Sequence changes in a minibinder against a MobA-like NTP transferase domain

The target was a MobA-like NTP transferase domain-containing protein from the Terrabacteria group.

Target sequence: MVTGIVMASGRSTRMGRYKLLLKYKGKYLIEYVLDAVNKSNLEDKIVVTGNETIAELAQTRDLKVVKNSQAYMGQSQSIKLGLKAASKISGYAFITGDQPFLNESLINKLIEEFEKNQDKFIVPIYKGRRGNPVIFPWKYRNELLALNGDLGGKTILKNHEDNIFFVEVDEEYFLWDIDTEKDYIELLQSNYH

Starting binder sequence: MPYIDFEGLTEEEQREWLAALRAIFAFLDAYGDQYSEDEADRLFIRLYDELEAVFEARRRARQ

The two are predicted to dock like this:
């Protein structure tokens, strides 16, 4: 059983502050991720955000909202808030809000592989490039709680490279995240949906 | 929710739309601290919706 934690508190840059509220084909970018999470086999579905619009969008999908009024403390704060709201389970999926092509099929594939390998990290990969979501076994909970500042789960993965099970995805765009204006222009010109 | 079909805009309209979006970011960068975070987010949404409405009206007028 896997808890999904949607990380929707990015406030460190101007693009980061508003990017989840940019639109693509009539929906906010965050809505694509929320819809994929809502349709998935995740046991718990948690959204960590300081944004009231994102909170409302999550609530309309019956997702659990955890308010992060301290987003300035960095990514580690959002991780801790999500972990504290999660039930005791086998693993945690960390899901970024900026992947408009993430779908429930990919999430469910990662969960299925995690259930076969519950002591390993599950990391999606496309031709050598790692992506999100990443599933963390429950046994790493204390290492996640010990993170500080803008450190995230990637720091932990670097220390445990020999315990990663990689899941190959079929198309690069499933892992595509929108970080820059250039990324957003490329998204607007795409036809994958 | 109304939206713009970006690929349905002319190349000139695409450049103008992107320039207007950059102007919204620049405005909020310069003056956003006068608003609470929630007010600034709602203002962004409003300005973005108005931008899309203007360009959609122009597209319809071409047809």
């Amino acid at each position: 059983m896997v808890t999904g934690i949607v990380m929707a508190s990015g406030r460190s840059t101007r693009m980061g502050r508003y990017k989840l509220l940019l639109k693509y084909k009539g929906k906010y970018l965050i809505e694509y991720v929320l819809d994929a999470v809502n349709k998935s086999n995740l046991e718990d579905k948690i959204v960590v955000t300081g944004n009231e619009t994102i909170a409302e969008l999550a609530q309309t999908r019956d997702l659990k909202v955890v308010k992060n009024s301290q987003a300035y403390m960095g990514q580690s704060q959002s991780i801790k808030l999500g972990l504290k709201a999660a039930s005791k389970i086998s693993g945690y999926a960390f899901i970024t809000g900026d992947q408009p092509f993430l779908n429930e099929s990919l999430i469910n594939k990662l969960i299925e592989e995690f259930e076969k390998n519950q002591d390993k990290f599950i990391v999606p990969i496309y031709k050598g490039r790692r992506g999100n979501p990443v599933i963390f076994p429950w046994k790493y909970r204390n290492e996640l709680l010990a993170l500080n500042g803008d450190l995230g789960g990637k720091t932990i993965l670097k220390n445990h490279e020999d315990n990663i099970f990689f899941v190959e995805v079929d198309e690069e765009y499933f892992l595509w995240d929108i970080d820059t204006e250039k990324d957003y222009i490329e998204l607007l010109q795409s036809n994958y949906h | 929710m109304p939206y713009i079909d970006f690929e349905g805009l002319t190349e000139e309209e695409q450049r103008e739309w992107l320039a207007a979006l950059r102007a919204i970011f620049a405005f909020l960068d310069a003056y956003g601290d006068q608003y609470s975070e929630d007010e600034a987010d709602r203002l962004f949404i409003r300005l973005y919706d108005e931008l899309e409405a203007v360009f959609e009206a122009r597209r319809r007028a071409r047809q």

All structures and outcomes described here were predicted by a model, and none was measured in the laboratory.

Variant 1. The starting binder, as parent, received L18D, F25H, S36N and D49F. In helix 1, L18 had rested against target I185 and F25 against target Y18. D49 in helix 2 had formed a salt bridge with target K23, while loop residue S36 had no regular partner. The variant scored far below the parent and was discarded. It could not be placed reliably on the target, perhaps because polar groups had entered two hydrophobic contacts while a charge pair was removed.

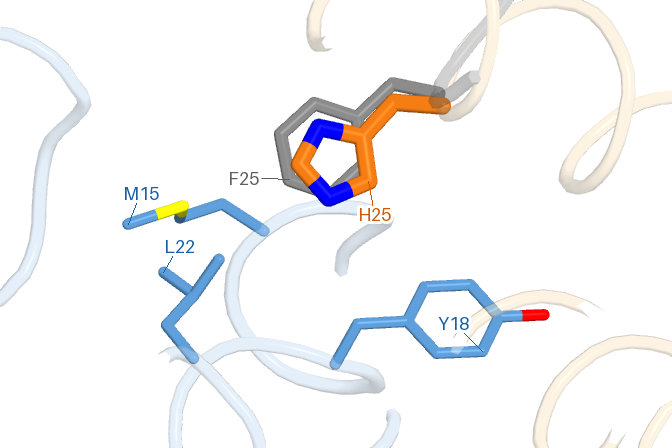
Binder F25H, overlaid on the parent's pose, with the old side chain gray, the new one orange and target M15, Y18 and L22 blue. Here and below, any dashes link polar atoms that lie close in one sampled model; the text counts only contacts that most of the models share.

Variant 2. The changes were F6Y, R15E, W17R and Y48F. Loop residue F6 had touched target L188 and Q189. In helix 1, W17 had touched target Y184 and L188, and R15 nothing consistently. Y48 in helix 2 had lain against target L22 and K23, hydrogen bonding to the target's K23 backbone and Y184. A predicted loss left the parent in place. The binder shifted: Y6 met target Y24, K25 and L188, R17 traded packing for a hydrogen bond to target Y184, and F48 kept its packing without the hydrogen bonds. Binder M1 and E52 also lost contacts, so the cost may have been distributed.

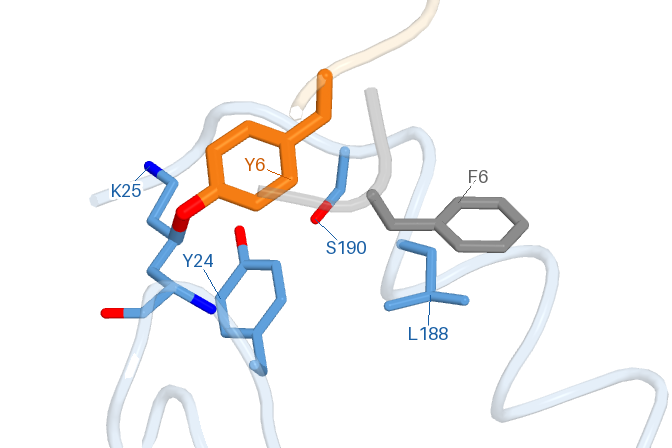
Binder F6Y near target Y24, K25 and L188, with the parent overlaid on the new pose.

Variant 3. F6A, L18N, E37P and Y48R were combined. They altered three side chains that had packed against target L188, I185 and L22, among others, and helix 2 residue E37, which had paired with target R11. The predicted loss was large, and nothing was kept. No dependable binding mode emerged; reduced hydrophobic surface and a proline in a helix were both plausible causes.

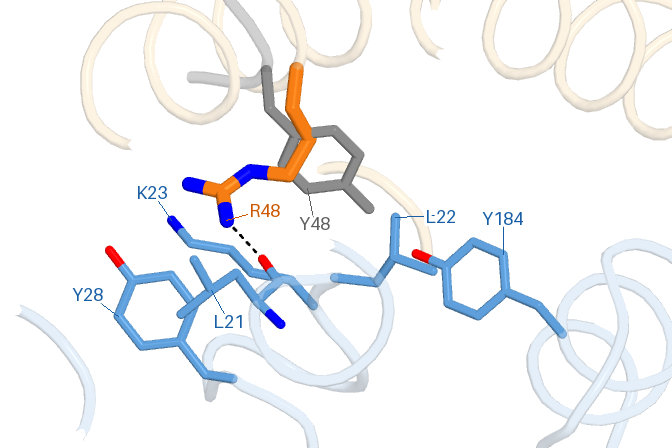
Binder Y48R beside target L21, L22, K23 and Y184.

Variant 4. F25W and F44N replaced two rings that had shared target Y18, with F44 in helix 2 also covering target L21 and L22. By the model, this variant was far less likely to bind, and it was dropped. Its position on the target was uncertain. Asparagine probably suited the nonpolar patch poorly, and tryptophan may have crowded it.

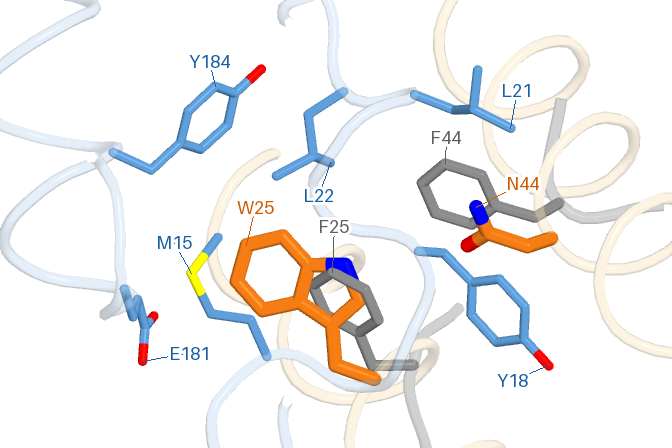
Binder F25W and F44N among target M15, Y18, L21 and L22.

Variant 5. The binder received M1L, R22K, D38A and F44P. Terminal M1 had touched target K23 and Y28, and R22 in helix 1 had paired with target E181. In helix 2, D38 had sat near the like-charged target E52, and F44 on target Y18, L21 and L22. The variant scored below the parent, which was retained. L1 touched only target Y28, K22 met target E181 without a salt bridge, A38 had no partner, and P44 reached only target Y18. Although binder F25 gained packing, D41 and Y48 lost interactions, suggesting that proline disturbed helix 2.

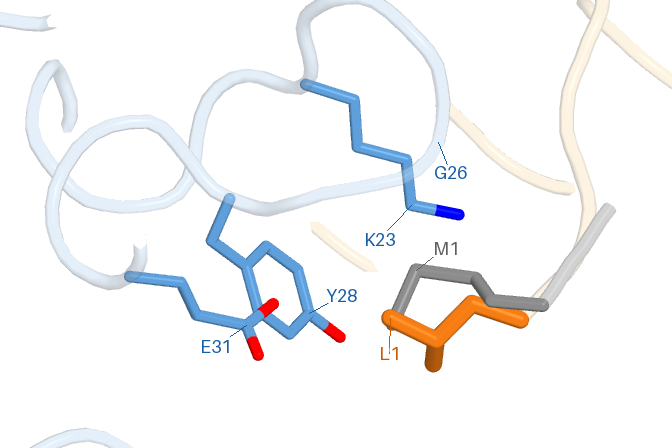
Binder M1L near target K23, G26 and Y28.

Variant 6. Y35F changed a loop residue without a regular target contact, and E37D shortened the partner of target R11. The prediction was essentially unchanged, and neither was adopted. D37 kept that salt bridge and engaged target R17 through a salt bridge, a backbone hydrogen bond and packing. These additions brought no evident benefit, possibly because water competes for such polar groups.

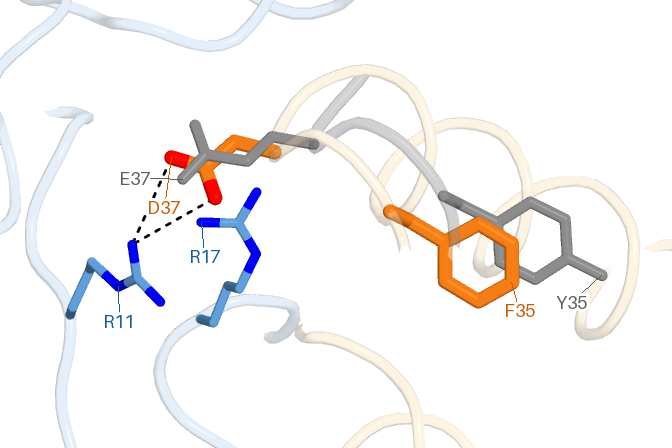
Binder E37D and Y35F with target R11 and R17.

Variant 7. F25M and A26D were made in helix 1, where F25 had leaned on target Y18 and A26 had no lasting contact. A predicted gain made this variant the parent. M25 still touched target Y18, D26 found no steady partner, and binder I45 lost its contact with target L21. Flexible methionine may have fitted more easily, but the contacts did not explain the gain.

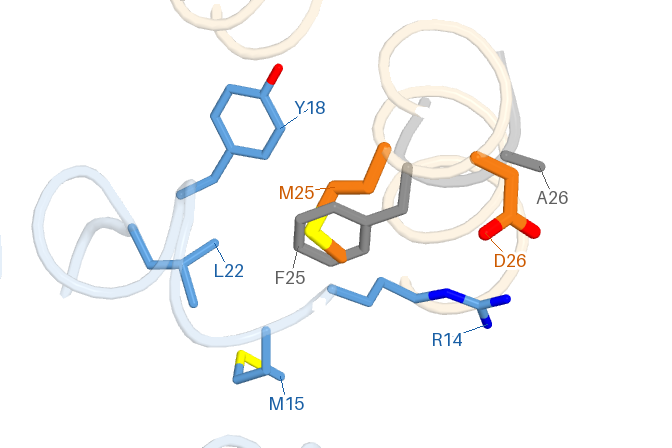
Binder F25M and A26D near target R14, M15, Y18 and L22.

Variant 8. E7N, D26E and Y48V followed. Loop residue E7 had touched target Q189, D26 had been unpaired, and Y48 had engaged target L22, K23 and Y184. The variant scored above the parent and replaced it. N7 hydrogen bonded to the backbone of target Q189, and the longer E26 reached target R14 in a salt bridge. V48 only grazed target K23, and M25 left target Y18, while binder L21 gained packing against target Y184. The new interactions may have outweighed those given up.

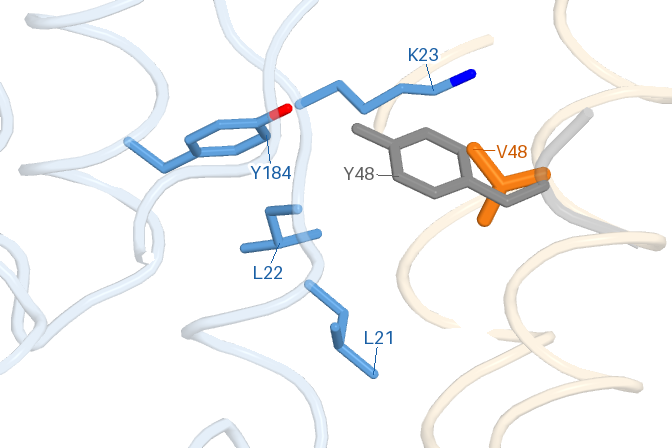
Binder Y48V beside target L21, L22, K23 and Y184.

Variant 9. The changes were Y3F, F6L, D29A and E52Q. In the N-terminal loop, Y3 had lain on target K25 and G26, and F6 on target I185, L188 and Q189. D29 in helix 1 had brushed target R14 and Y18, and E52 in helix 2 had paired with target K23. A large predicted loss ruled the set out. The model found no convincing arrangement, possibly because the loop's packing and a salt bridge were disturbed together.

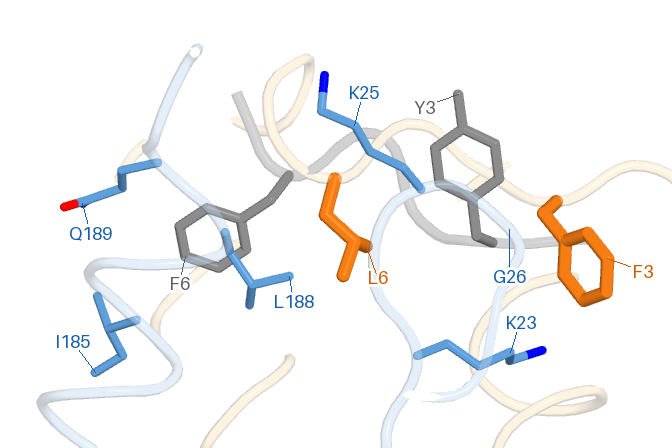
Binder F6L and Y3F, overlaid on the parent's pose, near target K25, G26, I185, L188 and Q189.

Variant 10. W17F and D41S accompanied two reversions, E26D and V48Y. W17 and V48 had only skimmed target L188 and K23, respectively, and E26 had paired with target R14. D41 in helix 2 had paired with target R17, touched target L21 and hydrogen bonded to target N51. The model rated this variant more likely to bind, and it became the parent. Y48 recovered its packing and hydrogen bonds, a plausible source of the gain, and binder N7 added packing against target Q189. S41 kept only the bond to target N51, while binder M1, F17 and D26 lacked steady contacts.

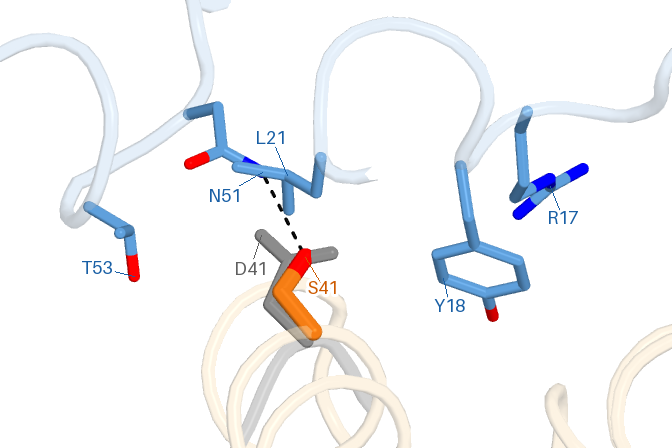
Binder D41S among target R17, L21, N51 and T53.

Variant 11. Q14K, L28K and D33K in helix 1 were combined with E52Y. L28 had rested on target Y18 and binder E52 had paired with target K23, whereas Q14 and D33 had marginal contact with target Q189 and R17, respectively. The variant scored far below the parent and was set aside. No reliable complex was obtained. The added lysines may have been repelled by the target's arginines, besides costing a hydrophobic contact.

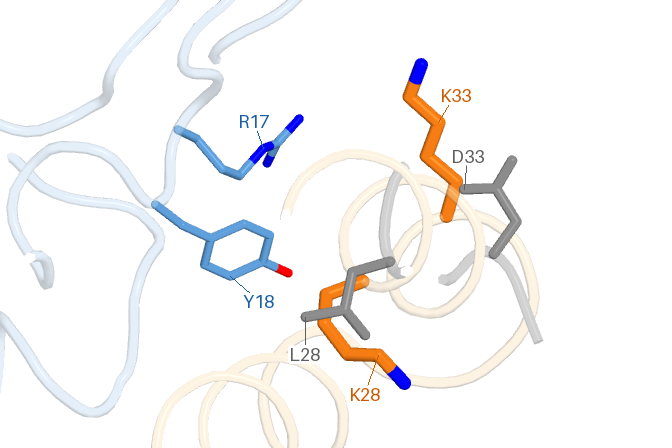
Binder L28K and D33K with target R17 and Y18.

Variant 12. D38N and V54I were made in helix 2, where D38 had pressed against the similarly charged target E52 and V54 had no regular partner. The variant scored about level with the parent and was not retained. Neutral N38 hydrogen bonded to the side chain and backbone of target E52, and binder D29 paired with target R17. Relieving the charge repulsion apparently counted for little here.

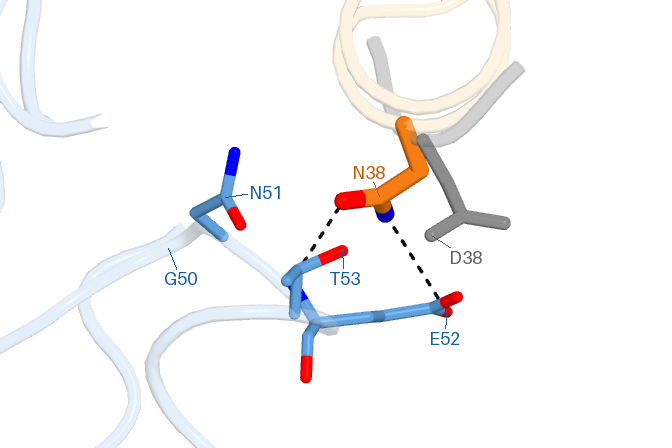
Binder D38N near target G50, N51, E52 and T53.

Variant 13. D38N recurred with I4L, L18A and F27Y. D38 had adjoined target E52 and L18 had touched target I185; I4 in the loop and F27 in helix 1 had no persistent contacts. The outcome was a predicted gain, and all four changes were kept. N38 hydrogen bonded to the backbone of target E52, A18 still touched target I185, and L4 and Y27 remained unengaged. Binder F6 gained packing against target I185 and Q14 bonded to target Q189, although binder E52 lost its salt bridge and R22 neared the like-charged target R14. The smaller alanine may have let helix 1 settle closer, but its effect was not isolated.

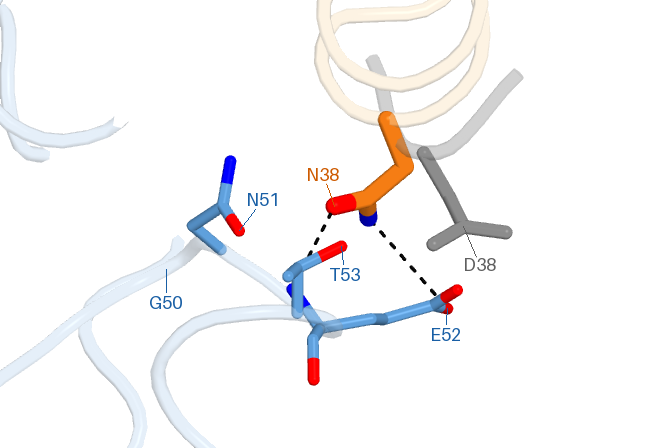
Binder D38N with target E52 and its neighbors G50, N51 and T53.

Variant 14. Y31N in helix 1 and F55M in helix 2 replaced aromatic residues that had no stable contact with the target. By the model, binding was about as likely as before, and the parent stood. Neither new side chain engaged the target, which probably explained the indifference.

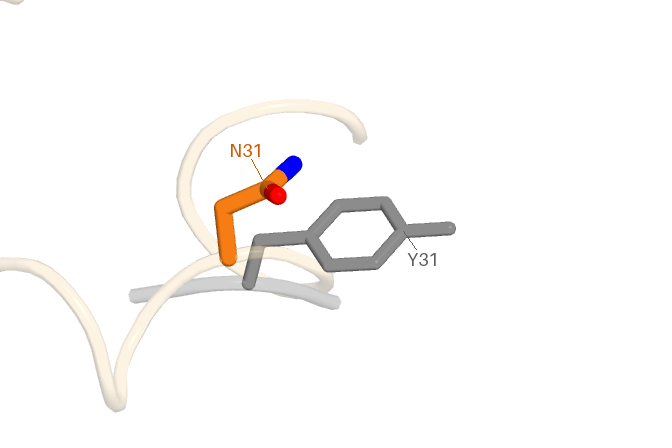
Binder Y31N, with no target residue near enough to be drawn.

Variant 15. A18V, R22H, F44P and Y48F were combined. A18 had touched target I185, and R22 had paired with target E181. F44 had covered target Y18, L21 and L22, and Y48 had met target L22, K23 and Y184. The predicted loss was large, and the changes were rejected. V18 kept its contact, and H22 exchanged the salt bridge for a hydrogen bond. P44 again reached only target Y18, while F48 moved onto target Y18, L21 and L22 without bonding to target Y184. Binder Q14 and M25 also lost contacts. New salt bridges from binder D33 and R42 apparently could not offset the disrupted packing.

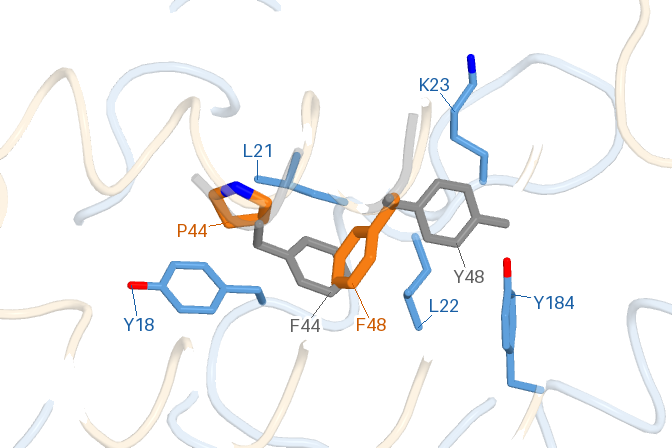
Binder Y48F and F44P among target Y18, L21, L22, K23 and Y184.

The best design was variant 13, which scored far above the starting binder and carried I4L, E7N, W17F, L18A, F25M, A26D, F27Y, D38N and D41S.

Final binder sequence: MPYLDFNGLTEEEQREFAAALRAIMDYLDAYGDQYSENEASRLFIRLYDELEAVFEARRRARQ

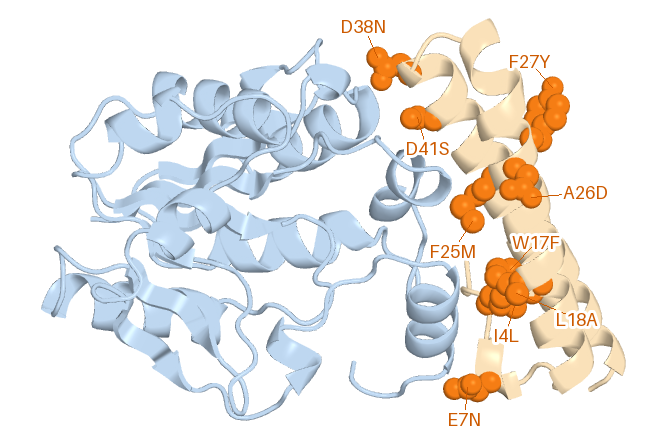
The final complex, with the target pale blue, the binder pale orange and side chains that differ from the start as orange spheres.

The predictions favored a hydrophobic center, with binder L21, L28, F44, I45 and Y48 covering target Y18, L21, L22 and Y184. Every replacement of F44 accompanied a loss. Tyrosine at binder position 48 supplied both packing and hydrogen bonding, although valine was tolerated in one improved variant. Beside this center, the favored designs kept aromatic Y3 against target K25 and G26 and F6 against target I185, L188 and Q189. The best also placed a small A18 against target I185 and a flexible M25 against target R14, M15 and E181.

At the edges, the predictions favored complementary polar groups. In the final model, binder R22, D26, R42 and D49 paired with target E181, R14, E52 and K23, respectively. Neutral binder N7 and Q14 hydrogen bonded to target Q189, N38 to target E52 and S41 to target N51, though extra polar contacts did not always help. The predictions disfavored proline at binder position 44, replacement of F6, and polar or charged side chains at binder positions 18, 25, 28 and 44. Because changes always came in groups, these preferences for individual positions remain inferences.